The target is the protein export chaperone SecB: MEEVYKSDFRLDNYLIKESSLKIKGEIGKDNTLSISINPSGIKRKDKFTLTIELEVKDKEGLFHAKLIIDAYFLFRESIPMERLGAFFTMNAPAIIFPYIRGYISMLTSLSGCGTVLLPTLNLTDLGKELAQNIKEVKE

The starting minibinder is: GVTYTFPAGMTGLLKNENNEEEARKLLVSFAEMLEEGEKDEQDLPAYDYALELAEQLGEEVIENNPELKEAYEIVKEYMESR

The predicted pose of the binder on its target:
């Protein structure tokens, strides 16, 4: 059997732990939306779990979406810690964000409220905060 | 937490002074993984995301940054070839 080559750092799977959408009225395209993101991570052996808590809401309380997602990554343990740090804080957020964007888009589209598409974001500040919120669990 | 604000009808890239650096770092990382033969279909949305980040900066920005340009072309060619 041919050996399958695997990435040094890759998304294994993810799980939407919580999802909610509350709509009290229609939001116009000029209404301001805020995205609030709280990242954290757990490193365990050859696994890294990124947890993202995300809220999207308007200023008038007409729209409120909430999402909690765990993203499960696998990595090669021999990778130097400096490279792993970048994978955890830069690559992991960039890998999971399109899934988050897709989920919010689908959720809003299917809810009859008009599609909310999250913009493309620079995730550098998110990565910096994530770096302060990574725990290592030894087993 | 980190907070971003945007008009509900906005499309594209939210402006940030460091967008070029972010695009470069992501694409270089992905290009290196591709050149090492590290290919995983679950990573495809991230490749698209990094390409989108760079493309929203504009062709002139890409052309004027050799490292970004090289990485962009590697990732773009891979995405187009599959």
């Amino acid at each position: 059997m041919e050996e399958v080559y695997k990435s040094d750092f890759r998304l294994d799977n993810y799980l939407i732990k919580e999802s909610s959408l509350k709509i009290k009225g229609e939001i116009g395209k000029d209404n301001t939306l805020s995205i609030s993101i709280n990242p954290s991570g757990i490193k365990r052996k050859d696994k890294f779990t990124l947890t993202i808590e995300l809220e999207v809401k308007d200023k008038e309380g007409l729209f409120h979406a909430k999402l909690i997602i765990d993203a499960y990554f696998l990595f090669r343990e021999s990778i130097p810690m400096e490279r792993l740090g970048a994978f955890f804080t830069m690559n992991a957020p960039a890998i999971i964000f399109p899934y988050i964007r897709g989920y919010i888009s689908m959720l809003t589209s299917l809810s009859g409220c008009g599609t909310v598409l999250l913009p493309t974001l620079n995730l550098t500040d998110l990565g910096k905060e994530l770096a302060q919120n990574i725990k290592e669990v030894k087993e | 937490g980190v907070t971003y604000t945007f008009p509900a009808g906005m499309t594209g890239l939210l402006k940030n002074e460091n967008n070029e650096e972010e695009a470069r770092k992501l694409l270089v990382s992905f290009a290196e993984m591709l050149e090492e033969g590290e290919k995983d279909e679950q990573d495809l949305p991230a490749y698209d995301y990094a390409l989108e980040l760079a493309e929203q900066l504009g062709e002139e920005v890409i052309e004027n940054n050799p490292e970004l340009k090289e990485a962009y072309e590697i990732v773009k060619e891979y995405m187009e070839s599959r």

All structures and binding outcomes described here are computed predictions rather than measurements.

What does E38S, in a binder loop, do to binding?

Prediction: Computed binding holds about level. The glutamate lies against target Y5, S7 and D8, hydrogen bonding to the D8 backbone but also bringing two negative charges together. Serine touches only S7, with a hydrogen bond. Relief from repulsion may offset the lost contacts, and the parent sequence stays as it is.

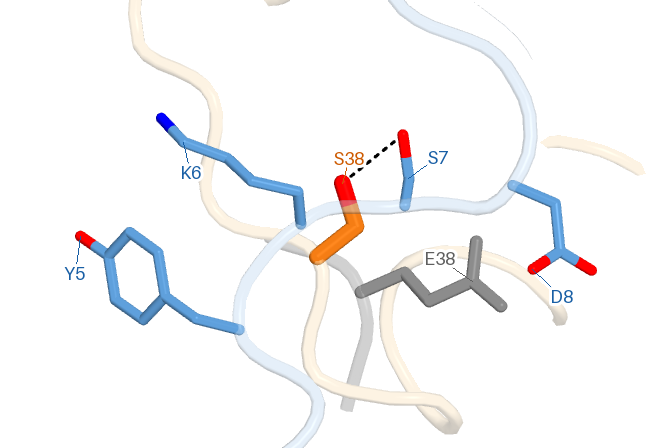
E38S beside target Y5, K6, S7 and D8, with the old side chain gray, the new one orange and target residues blue. The close-ups each come from a single predicted structure, whose polar contacts are dashed; a bond that most other predictions lack is treated as absent in the text.

How does A46G, in the binder's second helix, fare?

Prediction: Computed binding goes up sharply, and this mutant becomes the parent sequence. Alanine rests on target I95, whereas glycine only grazes A94, I95 and P98. Binder F30, M33 and E36 gain contacts with target A94, F9 and D8 respectively, although binder E38 and L53 lose some packing. Glycine usually costs helix stability, but removing the methyl group here may let the neighbouring helix settle closer to the target.

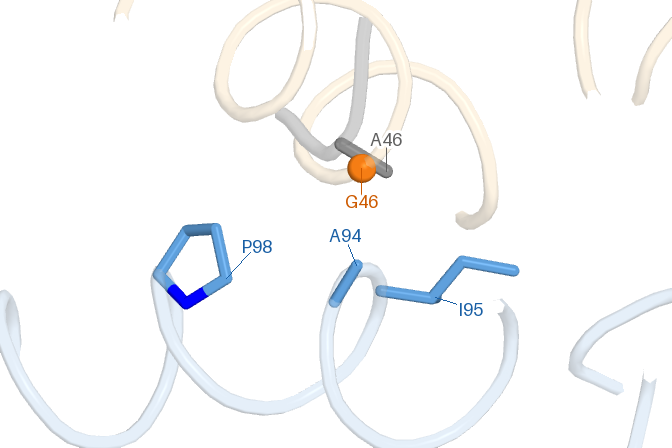
A46G with target A94, I95 and P98.

What follows from N18H, just before the first helix?

Prediction: Computed binding goes down, so asparagine stays. The backbone of binder N18 hydrogen bonds to target N122, which histidine hardly reaches. Since the lost bond comes from the main chain, asparagine may help by supporting the loop's shape.

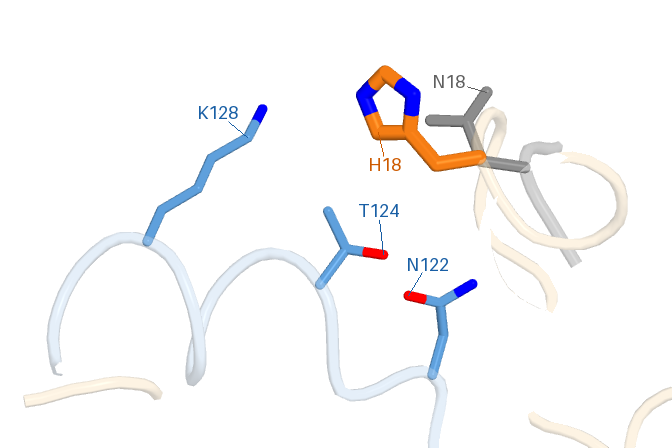
N18H near target N122, T124 and K128.

And M33A, within the first helix?

Prediction: This mutant sends computed binding down and is set aside. Methionine reaches both F9 and F87 of the target, while alanine keeps only F87. Binder D40 also loses its salt bridge to target K6. A long, flexible hydrophobic side chain seems necessary to span the two rings.

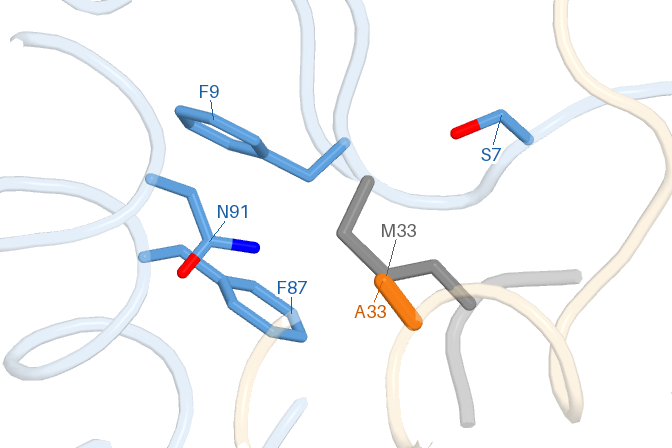
M33A among target S7, F9, F87 and N91.

Where does L53V, in the second helix, leave binding?

Prediction: Computed binding is about the same, and leucine remains. Neither side chain does more than brush target T120 and L121. Binder N16, N18 and N19 lose contacts with target N122, while E22 and E38 find new ones, perhaps in compensation.

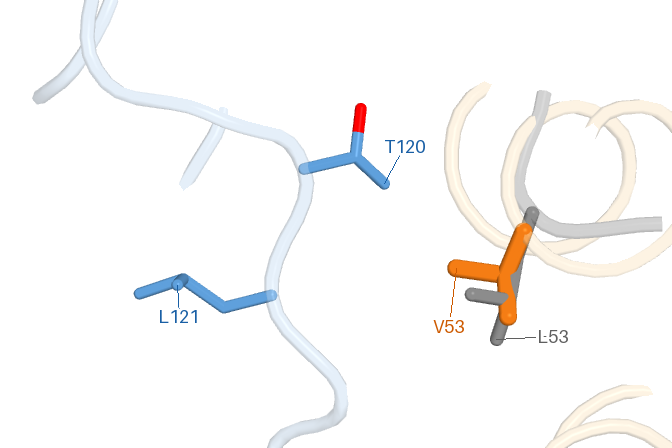
L53V with target T120 and L121.

What happens with G12S, in the loop after the binder's strand?

Prediction: There is little change in computed binding, so glycine stays. Its backbone hydrogen bond to target T120 disappears with serine, as does that of binder L14. Binder T11 bonds to T120 instead, suggesting that the loop can rearrange and keep a comparable hold.

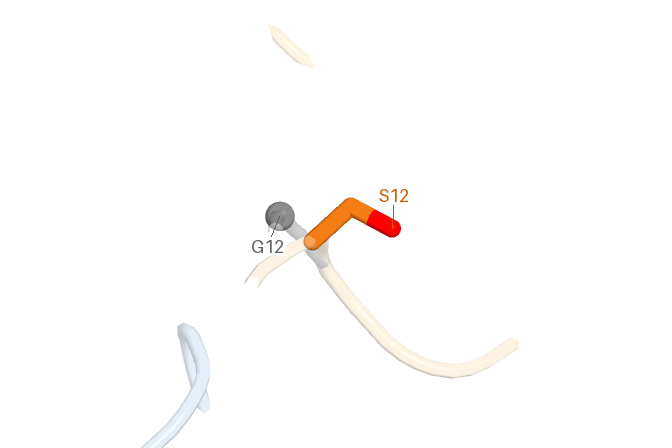
G12S, with no target residue near enough to be drawn.

What about F6I, in the strand itself?

Prediction: Computed binding goes down steeply, and phenylalanine is kept. Both residues pair with the backbone of target L33 and contact L33, I35 and P119. The losses lie nearby: binder Y4 leaves target I35, and binder A8 and G9 lose backbone bonds to target K29. Replacing a flat ring with a branched side chain may shift the strand and its adjoining loop, at a cost that new contacts elsewhere do not repay.

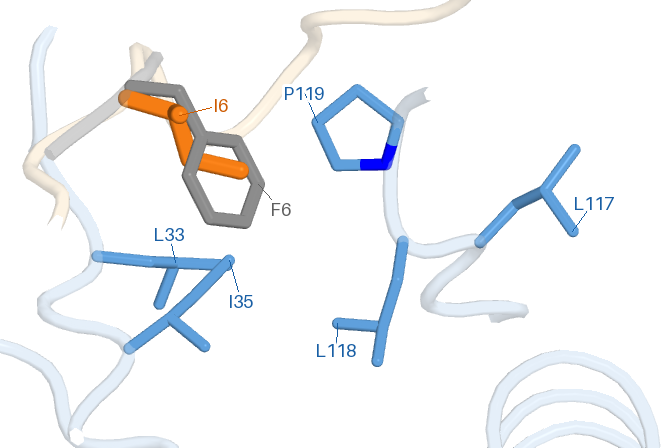
F6I among target L33, I35, L117, L118 and P119.

How does binding respond to E52L, in the second helix?

Prediction: Computed binding goes far down, so the parent sequence keeps E52. Glutamate forms a salt bridge with target R101 and a hydrogen bond with T120. Leucine can make neither and scarcely meets either residue, which probably explains the drop.

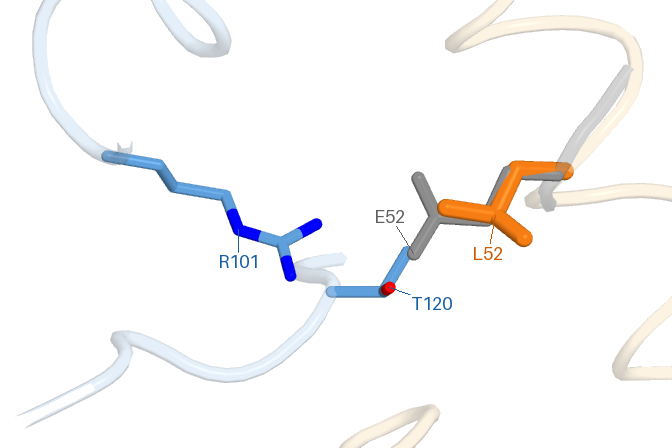
E52L facing target R101 and T120.

One helical turn along, what does Q56L do?

Prediction: Computed binding hardly moves. Glutamine only skims target T120, and leucine sits against it. That added contact appears to be worth little, and the substitution is not carried forward.

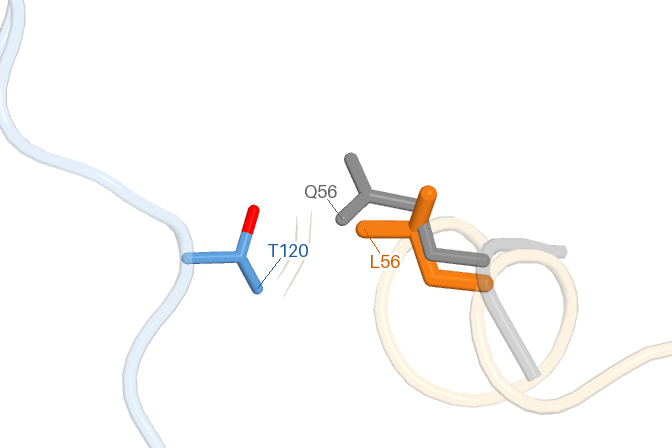
Q56L beside target T120.

What comes of D40P, in the loop between the first two helices?

Prediction: Computed binding stays roughly level, and aspartate remains. Proline gives up salt bridges to target K6 and R10 and simply leans on R10, while binder F30 loses target A94. The contacts do not explain why these losses are tolerated.

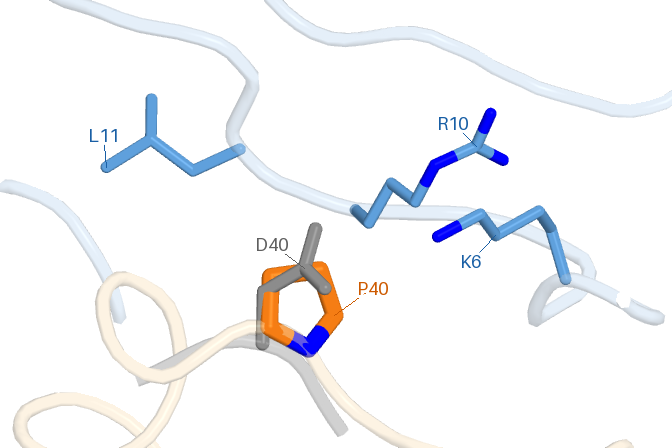
D40P near target K6, R10 and L11.

What does E38S do in the parent sequence that carries A46G?

Prediction: Computed binding goes up, and the substitution is adopted. Here the glutamate touches only target V4, whereas serine hydrogen bonds to the backbone of target F9. Binder E35 and E36 gain salt bridges to target R83 and R76 respectively, though D40 loses its bridge to K6. The same substitution was neutral earlier, so its value seems to depend on how the rest of the binder sits.

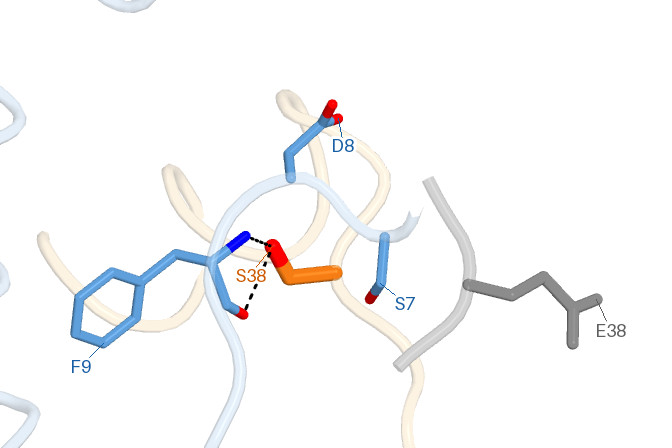
E38S with target S7, D8 and F9, the old binder laid onto the new pose.

At the same position, how does S38R fare?

Prediction: Down goes computed binding, by a wide margin, and serine stays. Arginine trades the bond to target F9 for contacts with V4 and K6. Binder E35 loses its bridge to target R83, and E36 comes away from F87. A long, positive side chain beside a lysine may displace the loop and the adjoining helix end.

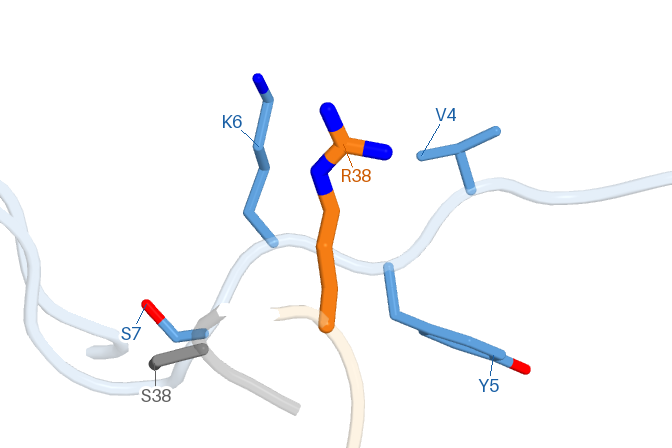
S38R with target V4, Y5, K6 and S7, the old binder laid onto the new pose.

What is the effect of L13E, in the loop after the strand?

Prediction: Computed binding goes down, and the mutant is dropped. Leucine lies against target T120, while glutamate makes only glancing contact with P119 and T120. Binder Y4 and Y49 also lose their packing against target I35 and R101 respectively. The nonpolar side chain probably helps seat this loop.

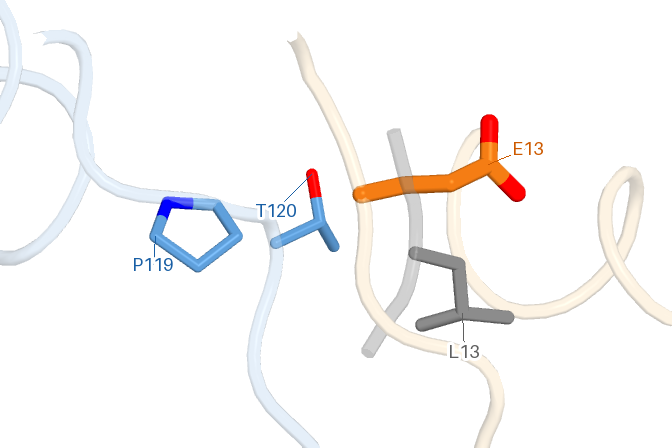
L13E beside target P119 and T120.

And T5E, in the strand?

Prediction: Computed binding is essentially unchanged, so threonine stays. Glutamate preserves the contact with target S34 and adds T32 and a salt bridge to K59. Such a charge pair may gain little because both partners must give up interactions with water.

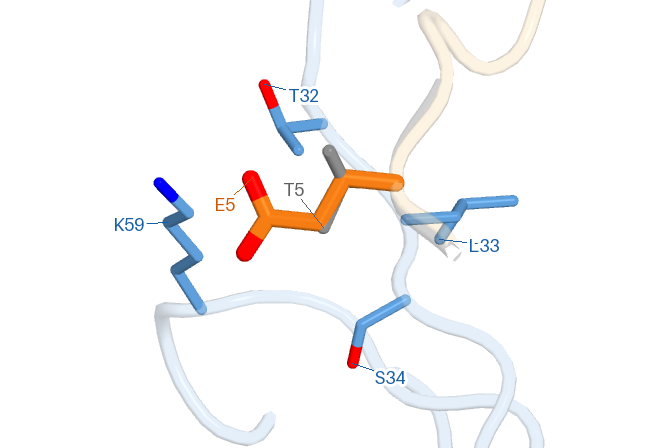
T5E with target T32, L33, S34 and K59.

What happens with E22Y, in the first helix?

Prediction: Computed binding goes up, making this mutant the parent sequence. Glutamate touches target N122 and T124 and hydrogen bonds to the latter. Tyrosine forgoes that bond but covers N122, L123 and T124, and binder L53 regains target T120. The broad ring plausibly suits this partly hydrophobic stretch better than a charge does.

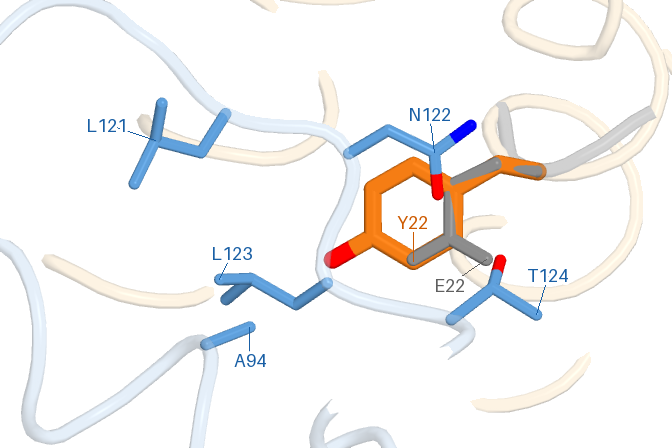
E22Y near target A94, L121, N122, L123 and T124.

Where does Q42K, early in the second helix, take binding?

Prediction: Computed binding stays about where it was, and glutamine is retained. Lysine loses the hydrogen bond to the backbone of target L11 but still touches that residue and bonds to D12 and Y99. It apparently does most of the same job.

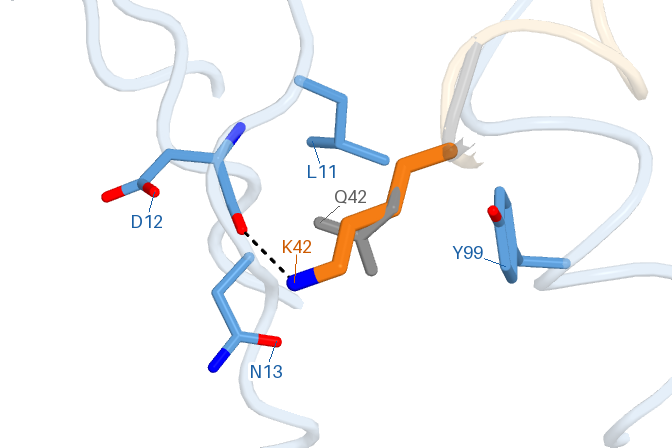
Q42K among target L11, D12, N13 and Y99.

How about E32Q, in the first helix?

Prediction: No clear shift appears in computed binding, so glutamate remains. Glutamine still rests on target R83 but loses the salt bridge and the contact with F87. New hydrogen bonds from binder S38 and D40 may balance this and the packing lost at binder Y22 and M33.

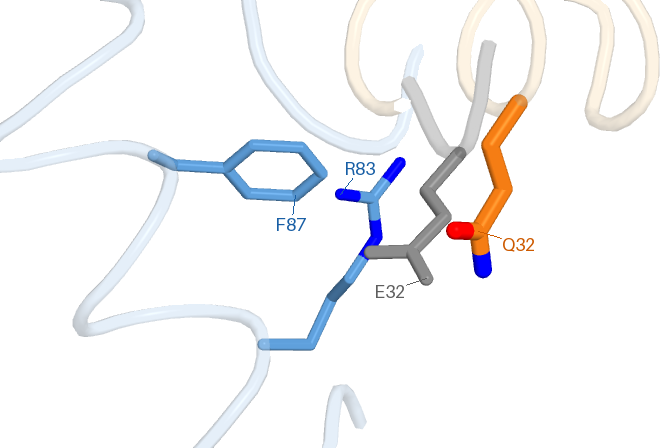
E32Q beside target R83 and F87.

What does G1S do at the binder's amino terminus?

Prediction: Computed binding is much the same, and glycine stays. Its backbone hydrogen bonds to target N38 and E129, while serine keeps only the bond to E129. The bond to N38 therefore seems to contribute little.

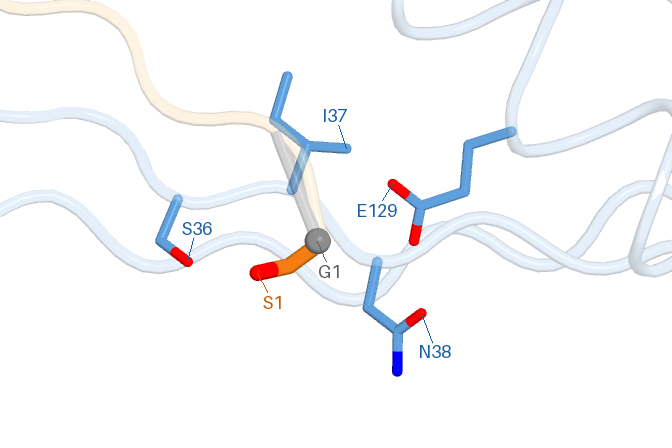
G1S near target S36, I37, N38 and E129.

The best design overall carries E22Y+E38S+A46G, with computed binding far above that of the start: GVTYTFPAGMTGLLKNENNEEYARKLLVSFAEMLEEGSKDEQDLPGYDYALELAEQLGEEVIENNPELKEAYEIVKEYMESR

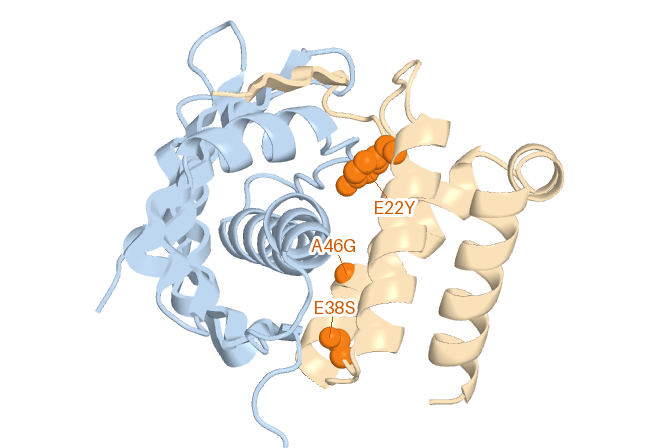
The whole final complex, with the target pale blue, the binder pale orange and side chains that differ from the start as orange spheres.

What, then, does SecB want from a binder? The predictions favor a strand paired with target L33 to I37, with an aromatic ring at binder position 6, followed by a loop that holds L13 against target T120 and N18 against target N122. In the binder's helices, they favor tyrosine at 22 over target L123, a long hydrophobic side chain at 33 spanning target F9 and F87, glycine at 46 opposite target I95, and an acid at 52 for target R101 and T120. With G46 in place, a small hydrogen-bonding residue suits binder position 38.

The substitutions to avoid, by the same predictions, are isoleucine at 6, an acid at 13, histidine at 18, a short side chain at 33, arginine at 38 and leucine at 52. An extra salt bridge at binder position 5 or extra packing at 56 brings no clear computed gain.